# Mutating a minibinder against Lysobacter methylglyoxal synthase

A lone arginine stands out at this site on methylglyoxal synthase from Lysobacter. It is the only positively charged residue in a mostly helical patch of alanines, larger nonpolar residues and aspartates. The binder is a 65-residue helical miniprotein that meets the patch mainly through its second helix. All structures and outcomes here are computed predictions, and none comes from an experiment.

Target sequence: MSTTTAVSRRCVALIAHDSKKEALVEFARRHLAELARCEVVATQATAMLLRLRLGLDAVPMRPGPDGGDLQIAAKLAAGEISAVFFLRDVMVAQPHEADILALLRICDVCDVPYATNVATAWMLAQELFGRSESPEALRASDEAGESREPSGGPLGFQA

Starting binder: MKEFLKKLSKKELLAFMILAEARFEQFKKDNPGEENPEEKFKEHLRKKGMHKMEDIFEAYIELNQ

This is the structural model for those sequences.
């Protein structure tokens, strides 16, 4: 509780099926400054890719059935993860589809926002990173953009 | 009960049971016709060294009795 905003680093999870890893890298590139200030948890393959392509240090999850899902579930339940970005490939049958659905159910139970596609990921990131400064920054952006009237946005995220 | 389980919050226990349920359902799909899928799944977890998941699964079964 004591240092919840000033020194606590947000933790976000970055996950992608193989065919979506390039989209995840591009997403991370566009938010690199913000992600560099976060604790980022990723699968081993994704963490290696983020380091190689972007120099972003992500904490790799344990591979396989032995620990990674349990570790993420514990972090979600403890309120330690602010958002989950899990870019899914629904066009290819995945051998771990039940594990994926369970992880998403856990996000729902723990009231943790998640995105499973690029469009939702951009919207979630805008709220997560753009709103961390002030509501006035968001309103100024709306005035400059003016193509649509997005909702004024909530003042902040709740994790 | 197990010391690990006693220290979990309600939300943690629920999250872990969601994981255990998902893995058990997958195990049943991978082993159709298994006479005693609960016991075989526990044996499977034990052989893989997944002792925390085994404890979670035992709690899950107990609550569903």
């Amino acid at each position: 509780m004591s240092t919840t905003t000033a020194v606590s680093r947000r933790c976000v999870a970055l996950i992608a099926h193989d065919s979506k890893k390039e989209a995840l890298v591009e997403f991370a590139r566009r938010h690199l400054a913000e992600l560099a200030r976060c604790e980022v948890v990723a699968t081993q393959a994704t963490a290696m890719l983020l380091r190689l392509r972007l120099g972003l240090d992500a904490v790799p999850m344990r591979p396989g059935p032995d620990g990674g899902d349990l570790q993420i579930a514990a972090k979600l339940a403890a309120g330690e993860i602010s958002a989950v970005f899990f870019l899914r490939d629904v066009m290819v049958a995945q051998p771990h589809e039940a594990d994926i659905l369970a992880l998403l159910r856990i996000c729902d139970v723990c009231d943790v926002p998640y995105a499973t596609n690029v469009a939702t990921a951009w919207m979630l990131a805008q709220e997560l990173f753009g709103r961390s400064e002030s509501p006035e920054a968001l309103r100024a952006s709306d005035e400059a953009g003016e193509s649509r009237e997005p909702s004024g946005g909530p003042l902040g995220f709740q994790a | 009960m197990k010391e690990f389980l006693k220290k979990l919050s309600k939300k943690e226990l629920l999250a872990f049971m969601i994981l255990a349920e998902a893995r058990f359902e997958q195990f049943k799909k991978d082993n159709p016709g298994e006479e005693n899928p609960e016991e075989k799944f526990k044996e499977h977890l034990r052989k893989k060294g997944m002792h925390k998941m085994e404890d979670i699964f035992e709690a899950y079964i107990e609550l569903n009795q």

Mutations are always in the binder. Each trial is built on and compared with the baseline, the best design so far.

## Trial 1: Leu14Arg/Lys52Trp

Leu14Arg/Lys52Trp is predicted to be strongly deleterious and is dropped. In the baseline, binder Leu14 rests on target Val109, and binder Lys52, in the fourth helix, lies against target Leu70. The variant cannot be placed reliably on the target. A charge beside the valine or a bulky ring beside the leucine could each be responsible.

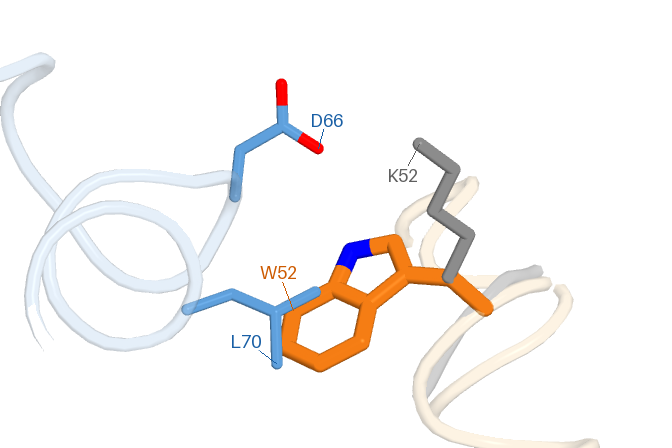
Lys52Trp near target Asp66 and Leu70, with the variant overlaid on the baseline pose, the old side chain in gray, the new one in orange and target residues in blue. Throughout, dashed lines are the polar contacts of just the one model drawn; the text goes by what most predictions agree on, which may be fewer bonds.

## Trial 2: Lys10Glu/Lys11Met/Phe16Lys

With Lys10Glu/Lys11Met/Phe16Lys, predicted affinity is lower, so the baseline stands. All three positions lie in the second helix, where position 10 has no lasting target contact either way. Binder Met11 keeps the lysine's contacts with target Ala77 and Cys110 and adds Val109, while binder Glu12 gains target Ala74. Binder Phe16 covers target Leu70, Ala73 and Ala74, but its replacement loses Ala73. Putting a charge on this nonpolar surface is the likeliest cost.

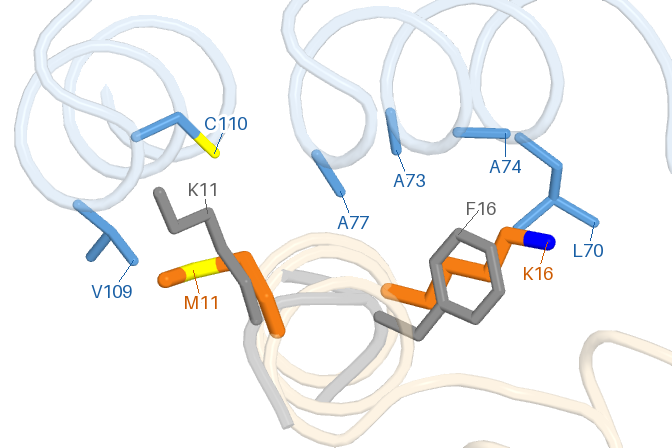
Phe16Lys and Lys11Met with target Leu70, Ala73, Ala74, Ala77, Val109 and Cys110.

## Trial 3: Ala15Trp/Phe16Val

Ala15Trp/Phe16Val is expected to reduce affinity sharply and is not kept. No dependable complex emerges. Binder Ala15 sits directly against target Ile106, where there is probably no room for tryptophan. Valine at position 16 may also be too short to cover the phenylalanine's patch, and it is a poorer helix former.

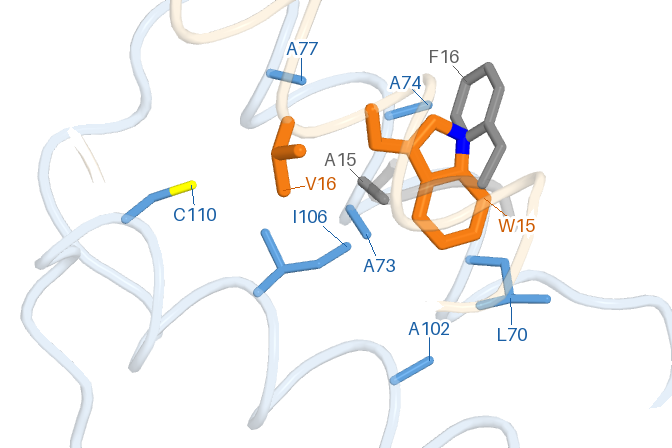
Ala15Trp and Phe16Val among target residues including Leu70, Ala73, Ala74 and Ile106.

## Trial 4: Ala15Ser/Ala22Ser

Ala15Ser/Ala22Ser is computed to be unfavorable, and both second-helix alanines stay. Binder Ser15 still touches target Ile106, while binder Ser22 replaces packing against target Ala98 with a hydrogen bond to its backbone. Burying a hydroxyl means stripping away its water, a cost the new bond may not repay in such nonpolar surroundings.

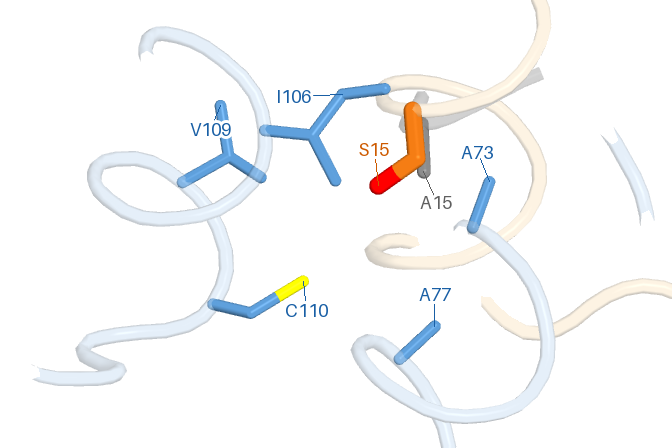
Ala15Ser with target Ala73, Ala77, Ile106, Val109 and Cys110.

## Trial 5: Phe16Ala/Arg23Gln

Predicted affinity is lower for Phe16Ala/Arg23Gln, which is set aside. Binder Ala16 only grazes target Leu70 and no longer reaches Ala73 or Ala74. Farther along the helix, binder Gln23 lies against target Asp99, and the arginine's salt bridge to target Asp69 is gone. Lost nonpolar cover and lost charge pairing may both contribute.

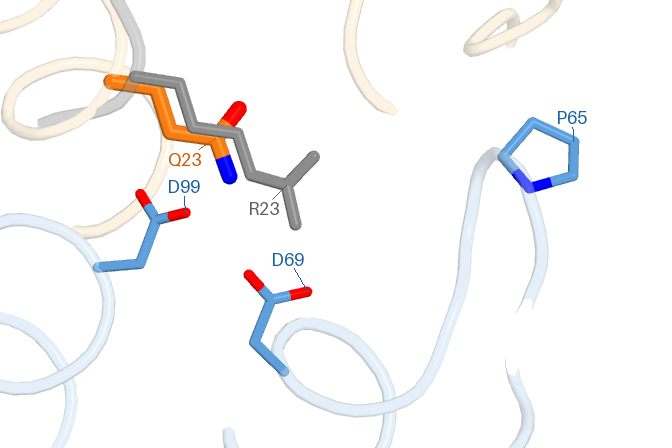
Arg23Gln with target Pro65, Asp69 and Asp99.

## Trial 6: Ile18Phe/Gly49Arg

Ile18Phe/Gly49Arg is predicted to be deleterious, leaving the baseline unchanged. Binder Ile18, in the second helix, nestles against target Ala102, Arg105 and Ile106, whereas phenylalanine trades Ala102 for Val109. In a binder loop, Gly49 skims target Asp66, and arginine there only brushes Asp66 and Pro65. The rigid ring may fit less well, or the loop may need glycine's flexibility, but the contacts do not settle it.

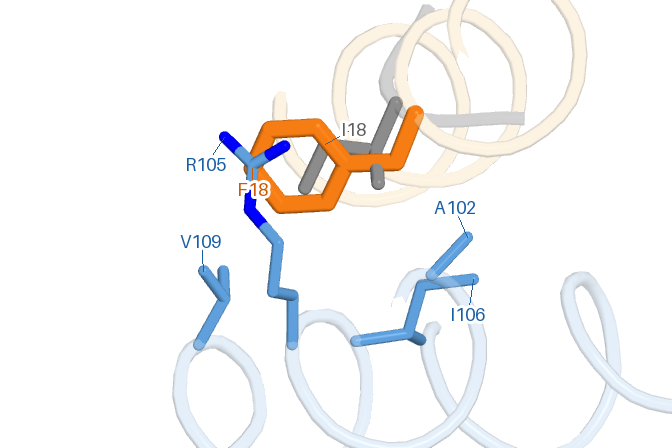
Ile18Phe with target Ala102, Arg105, Ile106 and Val109.

## Trial 7: Ile18Glu/Lys52Arg

Ile18Glu/Lys52Arg is computed to be highly unfavorable and is discarded. Its binding geometry is too uncertain to read. Glutamate might seem a natural partner for target Arg105, but position 18 also covers target Ala102 and Ile106, which offer a carboxylate nothing. That seems a likelier cause than the conservative change beside target Leu70, although neither is tested alone.

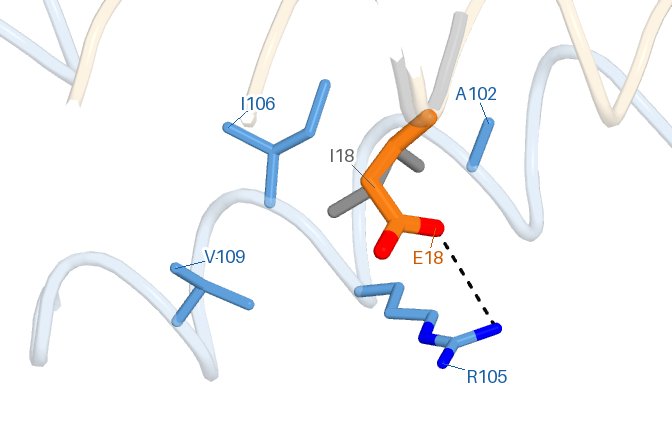
Ile18Glu with target Ala102, Arg105, Ile106 and Val109.

## Trial 8: Ile18Ala/Gly49Leu

For Ile18Ala/Gly49Leu, predicted affinity is far lower, and the starting design remains the baseline. Again the binder finds no convincing position. Alanine presumably leaves a gap where isoleucine meets target Ala102, Arg105 and Ile106, suggesting that size matters here as well as nonpolar character. Replacing the loop glycine near target Asp66 may add strain.

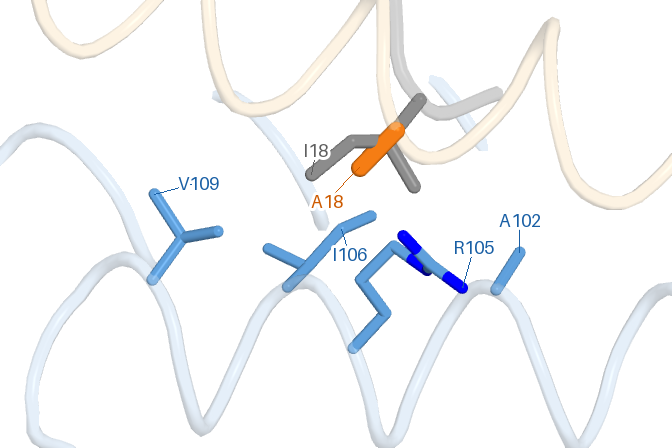
Ile18Ala with target Ala102, Arg105, Ile106 and Val109.

## Trial 9: Lys48Gln/Met50Ala

Lys48Gln/Met50Ala is expected to enhance affinity and becomes the baseline. Binder Lys48, in the third helix, hardly reaches target Pro65, but glutamine settles against it. In the adjoining loop, binder Ala50 keeps the methionine's contact with the same proline. A smaller, uncharged pair may fit around the ring more easily, though neither mutation can be credited separately.

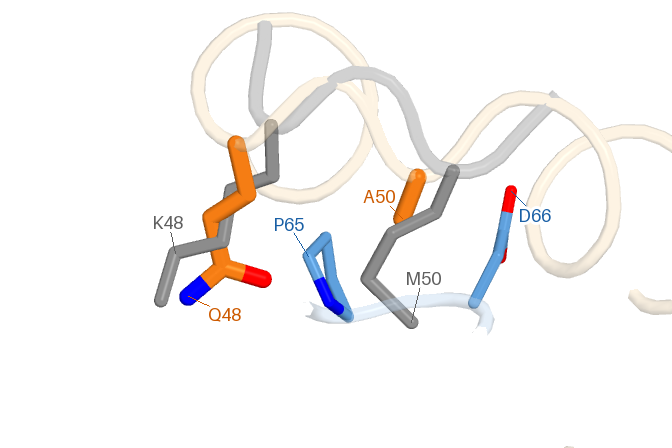
Met50Ala and Lys48Gln with target Pro65 and Asp66.

## Trial 10: Lys7Ser/Ser9Pro/Ile18Met

Lys7Ser/Ser9Pro/Ile18Met is computed to be favorable, and all three mutations carry forward. Binder positions 7, in the first helix, and 9, in the following loop, make no persistent target contact before or after. Binder Met18 keeps target Arg105 and Ile106 and exchanges Ala102 for Val109.

Nearby, binder Glu12 gains target Ala74, binder Leu19 gains target Leu103, and binder Arg23 forms a salt bridge with target Asp99. The bridge from binder Glu21 to target Arg105 disappears, so it seems dispensable. Flexible methionine may let the helix settle differently, or proline may stiffen the loop leading into it.

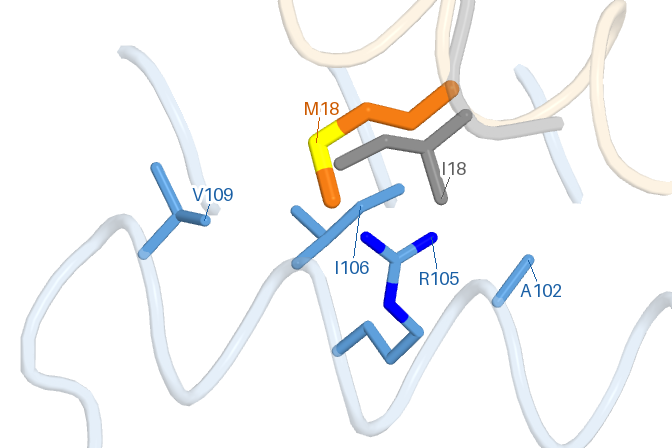
Ile18Met with target Ala102, Arg105, Ile106 and Val109.

## Trial 11: Leu8Gln/Met18Ile/Asn36Asp

Leu8Gln/Met18Ile/Asn36Asp is expected to reduce affinity and is not adopted. Binder Ile18 returns from target Val109 to Ala102, and binder Glu21 again pairs with target Arg105. Binder Leu19, Arg23 and Gln26 lose their contacts with target Leu103, Asp99 and Ala98, respectively. These losses may matter, but position 18 need not be the cause. Although loop positions 8 and 36 have no steady hold on the target in either form, changing them could disturb the binder's own fold.

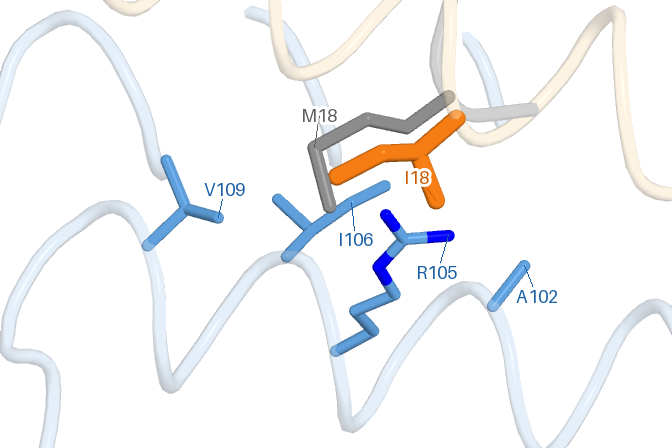
Met18Ile with target Ala102, Arg105, Ile106 and Val109.

## Trial 12: Lys11Arg/Phe16Trp

Lys11Arg/Phe16Trp is predicted to be severely deleterious, so the baseline holds. Both mutations preserve chemical class, yet no trustworthy bound structure results. Tryptophan may be too large for the phenylalanine's place on target Leu70, Ala73 and Ala74. Arginine's broad charged tip may also suit target Ala77 and Cys110 poorly.

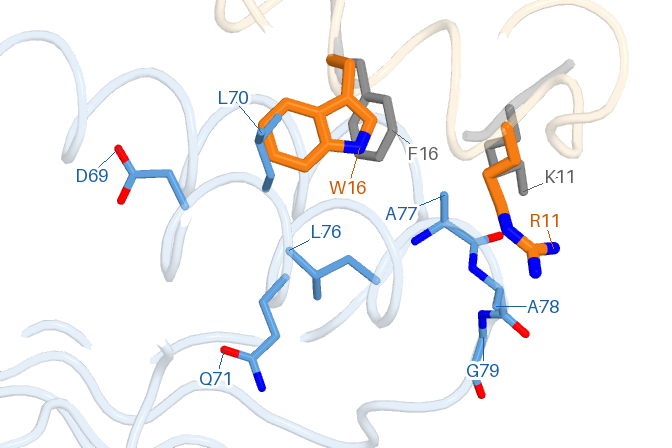
Phe16Trp and Lys11Arg, overlaid on the baseline pose, near target residues including Asp69, Leu70 and Ala77.

## Trial 13: Lys11Leu/Glu12Thr

With Lys11Leu/Glu12Thr, predicted affinity is higher, and this variant is the new baseline. Binder Leu11 meets target Ala77 and Cys110 just as lysine does. Binder Glu12 lies on target Ala74 and Ala77, whereas threonine only skims Ala77, and binder Leu19 loses target Leu103. The gain therefore seems to come from better-matched chemistry, with two charges removed from a nonpolar surface, rather than from added contact.

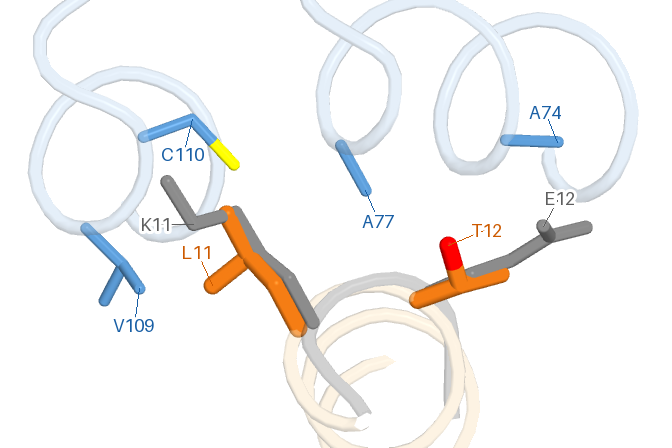
Lys11Leu and Glu12Thr with target Ala74, Ala77, Val109 and Cys110.

## Trial 14: Lys6Glu/Lys28Leu

Lys6Glu/Lys28Leu is predicted to be neutral and is not carried forward. Binder positions 6 and 28, in the first and second helices, form no stable target contact with either side chain. This probably explains why even a charge reversal is tolerated.

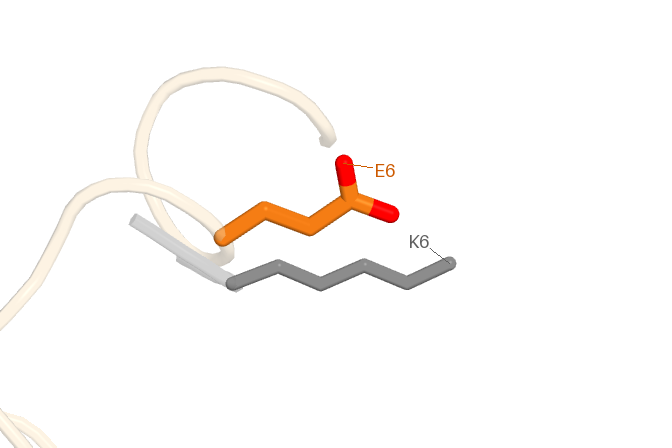
Lys6Glu, with no target residue near enough to draw.

## Trial 15: Met18Ile/Glu34Val

Met18Ile/Glu34Val leaves predicted affinity about the same, and the baseline is retained. Binder Ile18 again swaps target Val109 for Ala102 while keeping Arg105 and Ile106. Binder Leu14 picks up target Val109, perhaps compensating. Binder loop position 34 has no regular target partner as either residue.

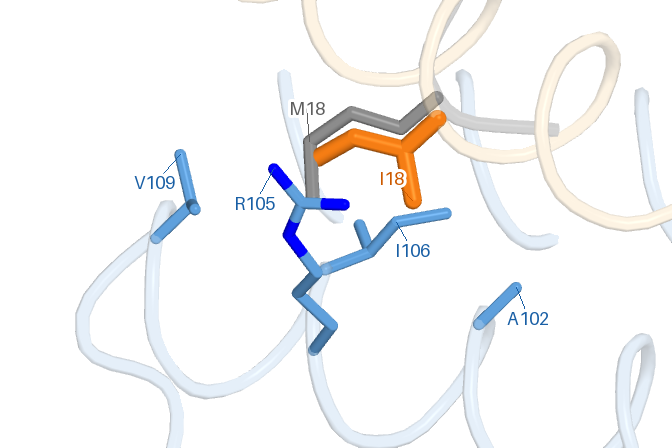
Met18Ile beside target Ala102, Arg105, Ile106 and Val109.

## Trial 16: Met18Ile/Lys28Leu

Met18Ile/Lys28Leu is computed to be essentially neutral and is not kept. Binder Ile18 and Leu14 repeat the shifts of trial 15, and position 28 still does not engage the target. Isoleucine and methionine thus look interchangeable in this baseline, which suggests that the accompanying mutations matter in trials 10 and 11.

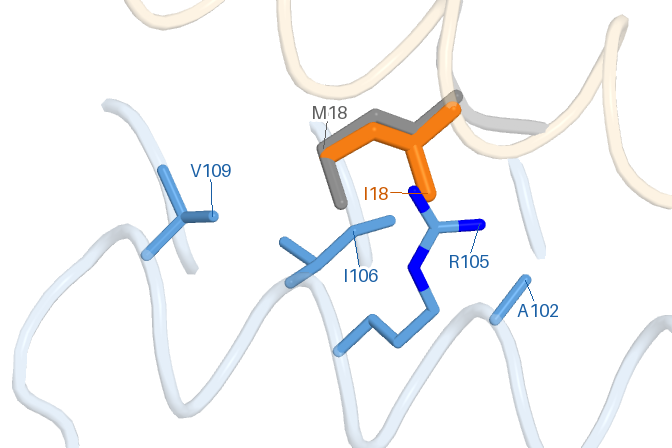
Met18Ile shown with target Ala102, Arg105, Ile106 and Val109.

## The final design

The best design is that of trial 13, with predicted affinity far higher than at the start and a confidently modelled interface. It carries Lys7Ser/Ser9Pro/Lys11Leu/Glu12Thr/Ile18Met/Lys48Gln/Met50Ala.

Final binder: MKEFLKSLPKLTLLAFMMLAEARFEQFKKDNPGEENPEEKFKEHLRKQGAHKMEDIFEAYIELNQ

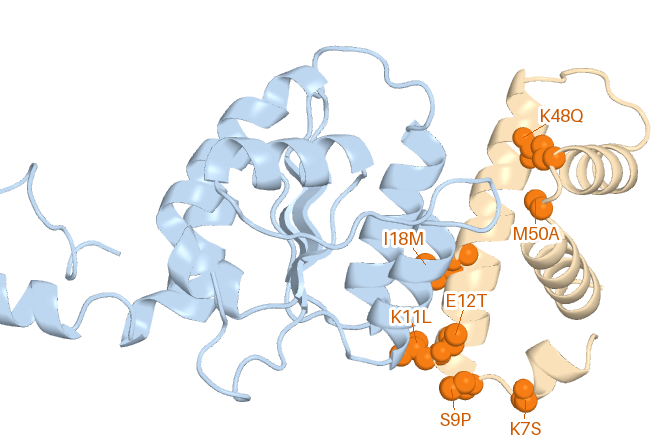
The final complex, with the target in pale blue, the binder in pale orange and side chains that differ from the start as orange spheres.

## What this target wants

The predictions favor a nonpolar face on the binder's second helix, with each side chain sized to its place. Binder Phe16 covers target Leu70, Ala73 and Ala74, and the small binder Ala15 fits against target Ile106. Position 18 suits methionine or isoleucine, lying along target Arg105 and Ile106. Binder Leu11, paired with Thr12, suits the surface at target Ala77 and Cys110, while binder Ala22 and Gln26 meet target Ala98. Binder Leu19, never varied, spans target Asp69, Leu70, Ala73 and Ile106.

At the target's loop, the favored arrangement puts the uncharged binder Gln48 and Ala50 against target Pro65. Binder Arg23, which pairs with target aspartates in earlier models, hydrogen bonds to that proline's backbone in the final one. In the fourth helix, binder His51, Lys52 and Met53 make backbone hydrogen bonds to target Asp66, and binder Met53 and Ile56 rest on target Leu70.

Because mutations come in groups, the warnings for single positions are inferences. The predictions disfavor variants with a charge at binder position 14, 16 or 18, tryptophan at 15, 16 or 52, or phenylalanine at 18. They also disfavor those with a shortened side chain at 16 or 18, serines at 15 and 22, or a replacement for Gly49. Overall, they favor a close nonpolar fit over added polar groups, even beside the target's lone arginine.